The starting design was a 126-residue nanobody directed at the ubiquinol-cytochrome C chaperone of a Rhodospirillaceae bacterium, and it had no clearly defined seat on that target. All structures and outcomes here were computed, with effects inferred by comparing predicted interfaces rather than measured. Numbering runs sequentially along each chain, not by an antibody scheme.

Target: MTLLDRFSTIFDKDRRRNRASAGALYACIVAAARHEHFYRVRGVPDTLDGRFELLALHVVLVCRRLAAEGPAGAAAGQHLFDVMIEDLDMNLRELGVNDPSLGRRVKEMARAFYGRCGAYAAALDGGDRPALEGAVARNLYGTLDPAPANVTWAADYIEAVAGALDRLSLPAVAAADIRFPEPGS

Starting nanobody: QVQLQESGGGLVQAGGSLTLSCAVSGLTDSDDAVGWFRQAPGKEREFVAAIRLGSGTTYYTDSVKGRFTISRDNAKNTVFLQMNSLKPEDTAVYYCAAREFAFGNGLYYENEYDYWGQGTQVTVSS

Predicted complex (target, then binder):
Amino acid sequence: MTLLDRFSTIFDKDRRRNRASAGALYACIVAAARHEHFYRVRGVPDTLDGRFELLALHVVLVCRRLAAEGPAGAAAGQHLFDVMIEDLDMNLRELGVNDPSLGRRVKEMARAFYGRCGAYAAALDGGDRPALEGAVARNLYGTLDPAPANVTWAADYIEAVAGALDRLSLPAVAAADIRFPEPGS
Amino acid sequence: QVQLQESGGGLVQAGGSLTLSCAVSGLTDSDDAVGWFRQAPGKEREFVAAIRLGSGTTYYTDSVKGRFTISRDNAKNTVFLQMNSLKPEDTAVYYCAAREFAFGNGLYYENEYDYWGQGTQVTVSS
């Protein structure tokens, strides 16, 4: 076994460990985004699209928090994004989406996610509550014409999640030591 | 190659009706979406309505809900925008747009549409 083989093994172990850490973080986010309260009480559609929108929202908030920690945080956010894309790709394959269009479909899902990044992050960074509520109405509810109280509630939830994430250290976020605010309180 | 062509624009009196057509070529029927946008003089282009070609799910901006209906023909070559109870503020150039594989509720955002028609003028007189 050469020194290059040893270095190669070390780099593979670090990559696998980083991937496993991002996987745990993603599982934590999925559990939060799947909370029954969003669907049953707040009227987010329990459809593929509504599930995507809640997932994307939570991933955006976590990635935004990670990016605030500089290059190490940005790298952690990239690993989280990669795990999300792999999960979405796997789901498409399980639904029987075949090879010629799969790369295009994954690319379009990534573009949709980046659109949510722009919408939510810009509103939060600017302190623009009307813009945040507009993004909520369009992205979470789509065609449902939600009661204004649900839009207000969801915007309050987003700000509470962002605030809770701001109080966490980078190691705590990366270790999936996150307590998302309970939606039903 | 995806191509879109609008037709059916014109002059109509307030309270009247008009049907716009978008002839679509090069799209599959499954997960693609077609939308209508409009641009009034001196204003930015804004979302009007969209339809998912596979599921038939429809999306509308608030100002047209109940007045406009988006639909497609069974041959899947044409998307229609039926505009009823037209108002002078509906005056605009109307654009058909298309996106391959629509995911999530984000059909409201013009930057997610890759293909655009040339536009058709709708003028609503008082």
């Amino acid at each position: 076994m050469t020194l290059l083989d040893r270095f190669s093994t070390i780099f593979d172990k670090d990559r696998r460990r980083n991937r496993a850490s991002a996987g745990a973080l993603y599982a934590c986010i999925v559990a939060a985004a799947r909370h029954e309260h969003f669907y049953r009480v707040r009227g987010v559609p329990d459809t593929l699209d509504g599930r995507f929108e809640l997932l994307a929202l939570h991933v955006v908030l976590v990635c935004r928090r990670l990016a605030a920690e500089g290059p190490a945080g940005a790298a952690a956010g990239q690993h989280l994004f990669d795990v999300m894309i792999e999960d979405l790709d796997m789901n498409l394959r399980e639904l029987g989406v075949n090879d010629p269009s799969l790369g295009r479909r994954v690319k379009e899902m990534a573009r949709a996610f980046y659109g949510r990044c722009g919408a939510y992050a810009a509103a939060l960074d600017g302190g623009d509550r009307p813009a945040l509520e507009g993004a909520v109405a369009r992205n979470l509810y789509g065609t449902l014409d939600p009661a204004p109280a649900n839009v207000t509630w969801a915007a309050d939830y987003i700000e509470a999640v962002a605030g809770a994430l701001d109080r966490l250290s980078l190691p705590a976020v990366a270790a999936a030591d996150i307590r998302f605010p309970e939606p039903g309180s | 190659q995806v191509q879109l062509q609008e037709s059916g624009g014109g002059l109509v009196q307030a309270g009247g009706s008009l049907t716009l057509s978008c002839a679509v070529s090069g799209l599959t029927d499954s997960d693609d979406a077609v939308g209508w946008f409009r641009q009034a003089p001196g204003k930015e282009r804004e979302f009007v309505a969209a339809i998912r070609l596979g599921s038939g799910t429809t999306y509308y901006t608030d100002s047209v809900k109940g007045r406009f209906t988006i639909s497609r023909d069974n041959a899947k070559n044409t998307v229609f925008l039926q505009m009823n109870s037209l108002k002078p503020e509906d005056t605009a150039v109307y654009y058909c747009a298309a996106r391959e594989f629509a995911f999530g509720n984000g059909l409201y955002y013009e930057n997610e549409y890759d293909y655009w028609g040339q536009g058709t003028q709708v003028t609503v007189s008082s």

Each candidate was built from the best design so far, called the reference, and compared with it. Swaps were always in the binder.

The first candidate put arginine in place of Tyr59 in CDR2. Versus the starting design, it was predicted to be the stronger binder. The nanobody now settled into a defined position, with Arg59 lying against the target's loop residue Gly142 and hydrogen-bonding to its backbone. The long, flexible donor may have supplied an anchor there. This candidate became the reference.

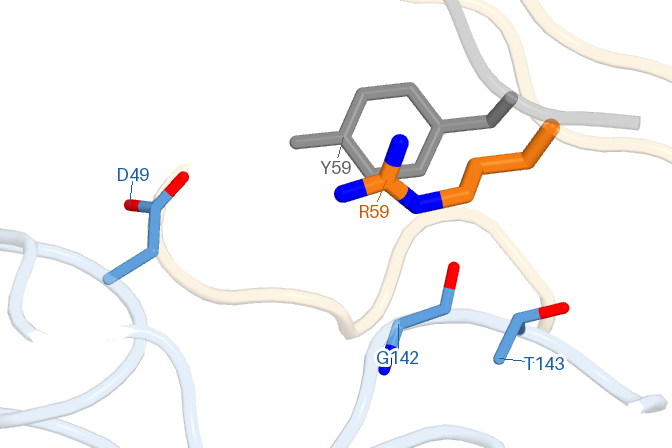
Arginine in place of Tyr59 near target Asp49, Gly142 and Thr143, with the old side chain gray, the new one orange and target residues blue. The close-ups each come from a single predicted structure, whose polar contacts are dashed; the text counts only contacts that most of the models share.

Serine in place of Arg52 in CDR2, with tyrosine in place of Phe101 in CDR3, greatly weakened predicted binding. Arg52 had formed a salt bridge with target Asp49, and Phe101 had rested against target Ser101, Arg104, Arg105 and Glu108. The candidate could not be placed reliably. Serine is too short and uncharged to keep that bridge, a plausible cost, though the tyrosine may have contributed.

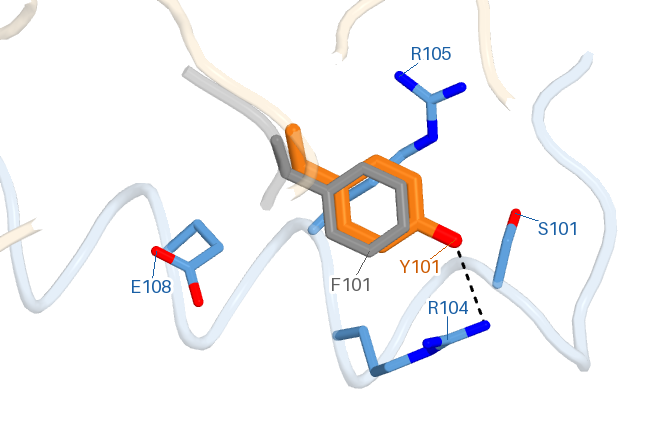
Tyrosine in place of Phe101, with target Ser101, Arg104, Arg105 and Glu108.

For the binder carrying arginine in place of Asn105, asparagine in place of Gly106 and histidine in place of Tyr109, all in CDR3, modelled association was strongly disfavored. Asn105 had hydrogen-bonded to target Glu53 through its own backbone, and to the backbone of target Asn139. Gly106 had grazed target Glu53 and Arg116, while Tyr109 had lain against target Ala119, Arg138 and Asn139, hydrogen-bonding to the last. No defined arrangement survived, perhaps because larger residues at 105 and 106 crowded a close-fitting loop.

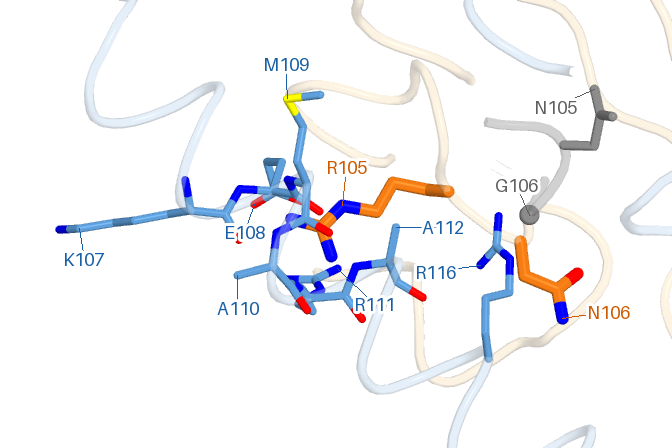
Arginine in place of Asn105 and asparagine in place of Gly106, laid onto the earlier design's pose beside target residues Lys107 through Ala112 and Arg116.

Next came valine in place of Phe103 and methionine in place of Tyr108, both in CDR3. The computed verdict was stabilizing. Phe103 had touched target Leu48, Phe52 and Met109; valine kept the latter pair and met Ala112, suggesting that a compact hydrophobic group suited this helical patch. Met108 stayed against target Arg138 and Gly142 but lacked the tyrosine's hydrogen bonds to the Gly142 and Thr143 backbone. Binder Asn105 gained a hydrogen bond to the backbone of target Leu140. Both swaps entered the reference.

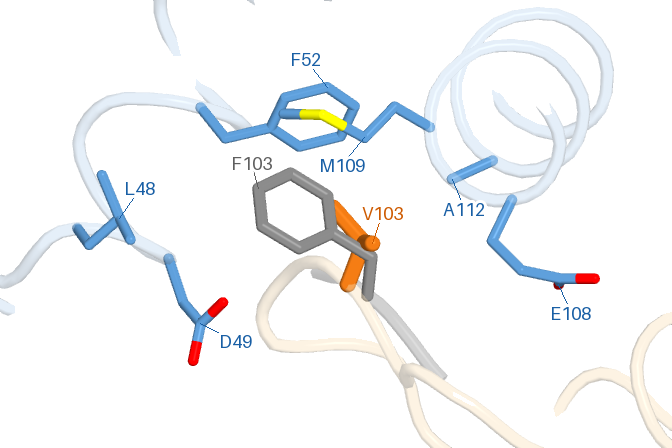
Valine in place of Phe103, with target Leu48, Phe52, Met109 and Ala112.

Another candidate had phenylalanine in place of Val103 and isoleucine in place of Asn111 in CDR3. Versus the reference, it was predicted to be a much weaker binder. Val103 had nestled against target Phe52, Met109 and Ala112, whereas Asn111 had only brushed target Arg111. The placement became uncertain, and either swap could have been responsible.

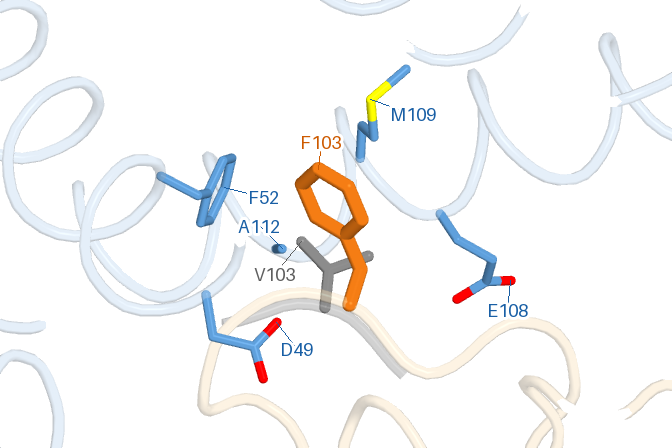
Phenylalanine in place of Val103, with target Phe52, Met109 and Ala112.

Methionine in place of Glu112, with glutamine in place of Asp114, sharply weakened modelled binding. These CDR3 acids had formed salt bridges with target Arg116 and Arg111, respectively, although Asp114 also sat near the like-charged target Glu108. With both neutralized, no dependable pose emerged. The arginine-rich helix probably needed negative partners.

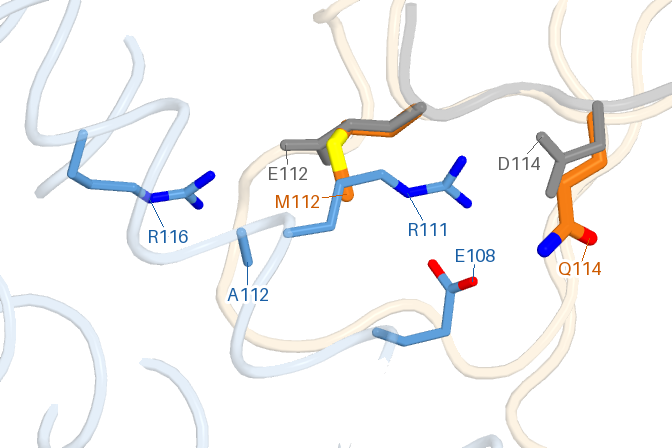
Methionine in place of Glu112 and glutamine in place of Asp114, laid onto the earlier design's pose near target Glu108, Arg111 and Arg116.

With tyrosine in place of Arg59 and phenylalanine in place of Val103, predicted association was heavily disfavored relative to the reference. Tyr59 gave up the hydrogen bond to target Gly142 and only skimmed target Asp49. Phe103 reached target Leu92 and kept Met109, but left Phe52 and Ala112, as though the ring could not sit where valine had. Binder Tyr109 and Glu112 also lost hydrogen bonds to target Asn139 and Arg111, respectively.

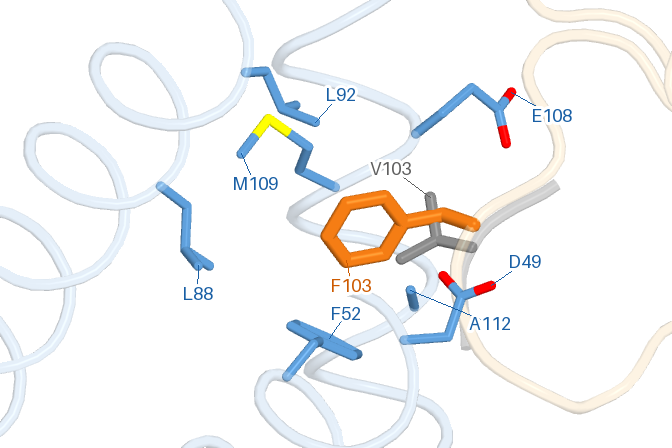
Phenylalanine in place of Val103, with target Phe52, Leu92, Met109 and Ala112.

The following candidate combined aspartate in place of Glu100, glutamate in place of Phe101 and tryptophan in place of Val103. The computed effect was strongly destabilizing. Glu100 had made a salt bridge with target Arg104, and Phe101 had covered target Arg104, Arg105 and Glu108. The complex was now poorly defined. A shorter acid, a new charge near target Glu108 and a bulky ring in valine's niche were all possible causes.

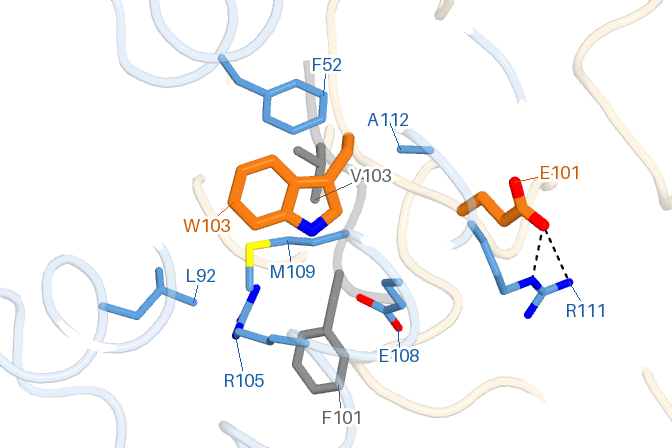
Tryptophan in place of Val103 and glutamate in place of Phe101, with target Phe52, Arg105, Glu108 and Met109.

Tyrosine in place of Arg59 was then paired with alanine in place of Phe101. Versus the reference, this variant was probably the stronger binder, by prediction. Tyr59 made only glancing contact with target Asp49 and Gly142, and Ala101 retained just Glu108 of the ring's target partners. Meanwhile, binder Phe47 met target Leu144, and binder Asn105 met target Tyr141 and Gly142. The direct contacts did not explain the gain, though a smaller residue may have let CDR3 reseat. Both swaps were carried forward, so Arg59 was evidently dispensable in this setting.

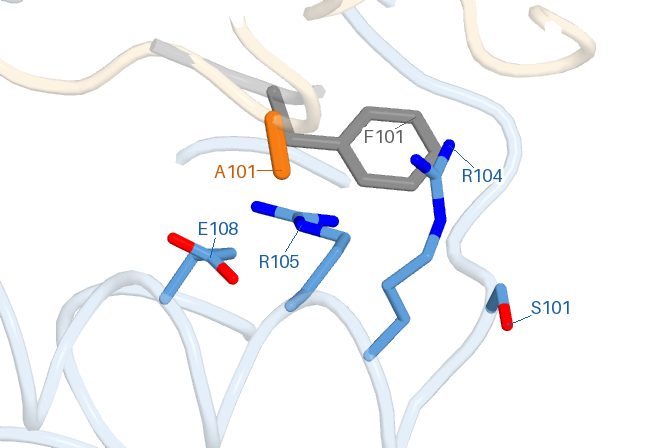
Alanine in place of Phe101, with target Ser101, Arg104, Arg105 and Glu108.

Tyrosine in place of Met108, with isoleucine in place of Asn111, greatly weakened predicted binding. Met108 had lain along target Gly142, Thr143 and Leu144, whereas tyrosine leaned on Arg138 instead. Asn111 had lacked a steady partner, and isoleucine merely grazed target Arg111, Tyr114 and Gly115. Binder Phe47 also left target Leu144. Reduced contact with that loop may have mattered, although contacts formed elsewhere.

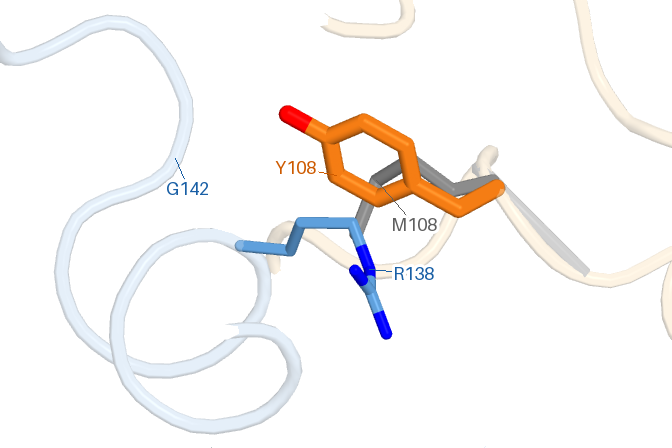
Tyrosine in place of Met108 near target Arg138 and Gly142, with the old binder laid onto the new pose.

For the binder carrying phenylalanine in place of Val103 and isoleucine in place of Asn111, now alongside Tyr59 and Ala101, modelled association was strongly disfavored. Valine had still occupied the patch formed by target Phe52, Met109 and Ala112, and Asn111 had held no lasting contact. As before, this pair left the nanobody without a settled position.

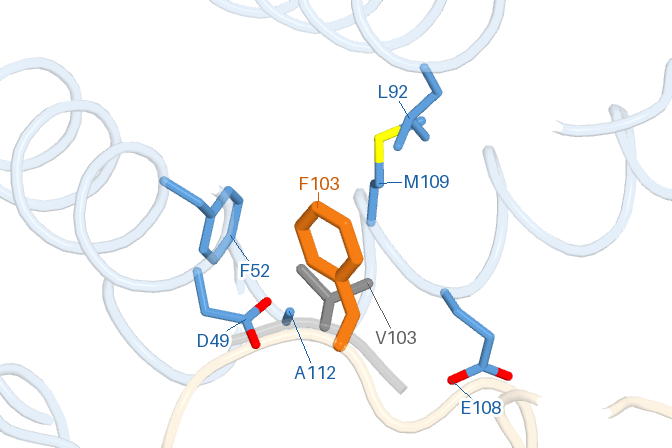
Phenylalanine in place of Val103, with target Phe52, Leu92, Met109 and Ala112.

Isoleucine in place of Asn111 was then entered alone, and the computed verdict was destabilizing. Neither residue contacted the target consistently, so contacts offered no explanation. The loss was milder than in the preceding candidate, which attributed the additional damage there to Phe103.

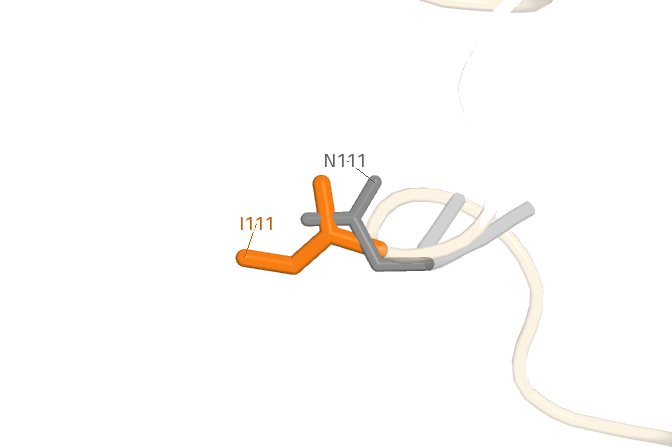
Isoleucine in place of Asn111, with no target residue close enough to be drawn.

A further candidate had leucine in place of Arg99 in CDR3, tyrosine in place of Met108 and isoleucine in place of Asn111. Versus the reference, it was predicted to be the stronger binder. Arg99 had formed a salt bridge with target Glu108 but also sat near the like-charged target Arg111; leucine simply rested against Glu108. Tyr108 moved onto target Arg138, and Ile111 hydrogen-bonded to target Arg111 through its backbone, while binder Glu100 lost its bridge to target Arg104.

Because the swaps at 108 and 111 had fared much worse without it, Leu99 made the difference in this combination. A neutral side chain perhaps sat more comfortably beside the positively charged helix. All three swaps joined the reference.

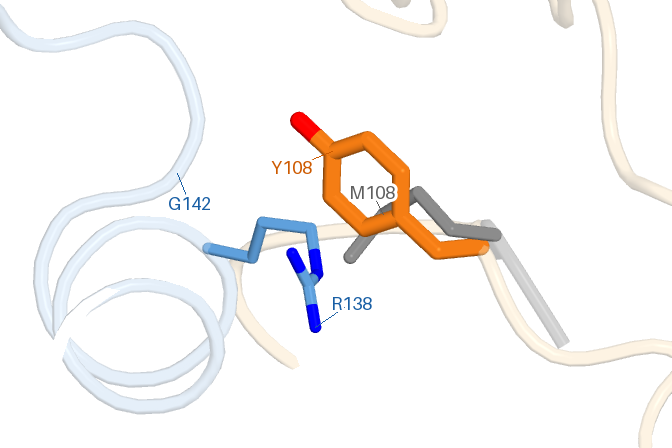
Tyrosine in place of Met108 beside target Arg138 and Gly142, with the old binder laid onto the new pose.

Phenylalanine in place of Val103, with aspartate in place of Ile111, severely weakened modelled binding. Val103 had touched target Phe52, Glu108 and Met109, and the Ile111 backbone had bonded to target Arg111. No trustworthy placement remained. The result fitted the earlier trouble with a ring at 103, though aspartate's share was unknown.

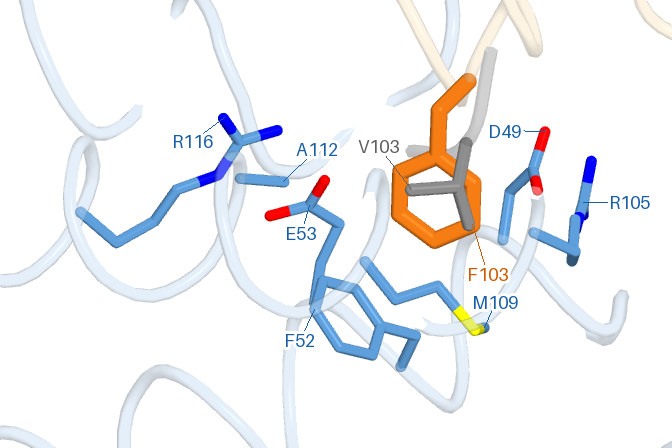
Phenylalanine in place of Val103, with target Phe52, Glu53, Met109 and Ala112.

With phenylalanine in place of Arg52 and lysine in place of Tyr59, predicted association fell far below that of the reference. Phe52 of the binder found no steady partner, forfeiting the salt bridge to target Asp49. Tyr59 had rested on target Thr143, whereas lysine only skimmed Gly142 and Thr143. Binder Asn105 also lost contact with target Asp49. The missing bridge was a likely cause, although Arg52 was never swapped alone.

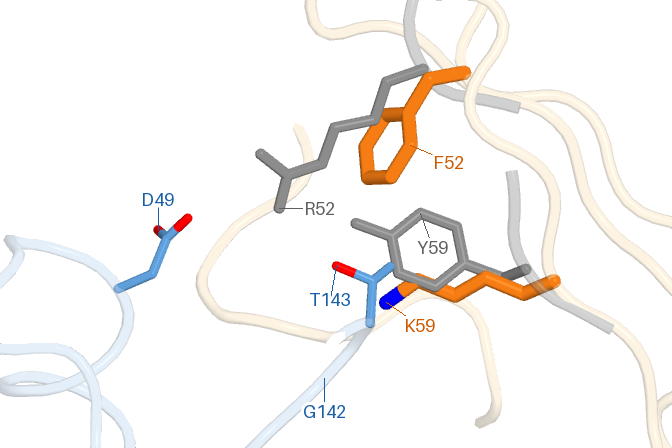
Lysine in place of Tyr59 and phenylalanine in place of Arg52, with target Asp49, Gly142 and Thr143.

The best design overall was the candidate that introduced Leu99. It differed from the start by Leu99, Ala101, Val103 and Ile111, had a confidently modelled interface, and was predicted to bind far better.

Final nanobody: QVQLQESGGGLVQAGGSLTLSCAVSGLTDSDDAVGWFRQAPGKEREFVAAIRLGSGTTYYTDSVKGRFTISRDNAKNTVFLQMNSLKPEDTAVYYCAALEAAVGNGLYYEIEYDYWGQGTQVTVSS

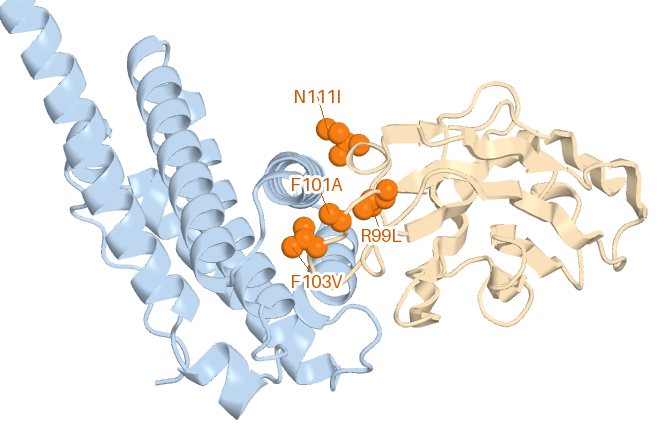
The whole final complex, with the target pale blue, the binder pale orange and side chains that differ from the start as orange spheres.

The predictions favored a binder that used CDR3 to span the target's helices and answered their charges. Binder Asp29 and Asp31 in CDR1 paired with target Arg105, Glu112 with target Arg116, and Asp114 with target Lys107 and Arg111, while binder Arg52 met target Asp49. A compact hydrophobic residue at 103 suited target Phe52 and Met109, accompanied by a small residue at 101 and neutral leucine at 99. Binder Gly104 and Asn105 supplied hydrogen bonds to target Asp49, Glu53, Asn139 and Leu140, and tyrosines at 59, 108 and 109 covered target Thr143, Arg138 and Asn139, respectively.

The predictions argued against large aromatics at 103 and, from combined swaps only, against removing Arg52, neutralizing the acids at 112 and 114, or remodelling 105, 106 and 109. The choices at 59, 108 and 111 depended on the rest of the binder, and Ile111 was favored only in the company of Leu99 and Tyr108.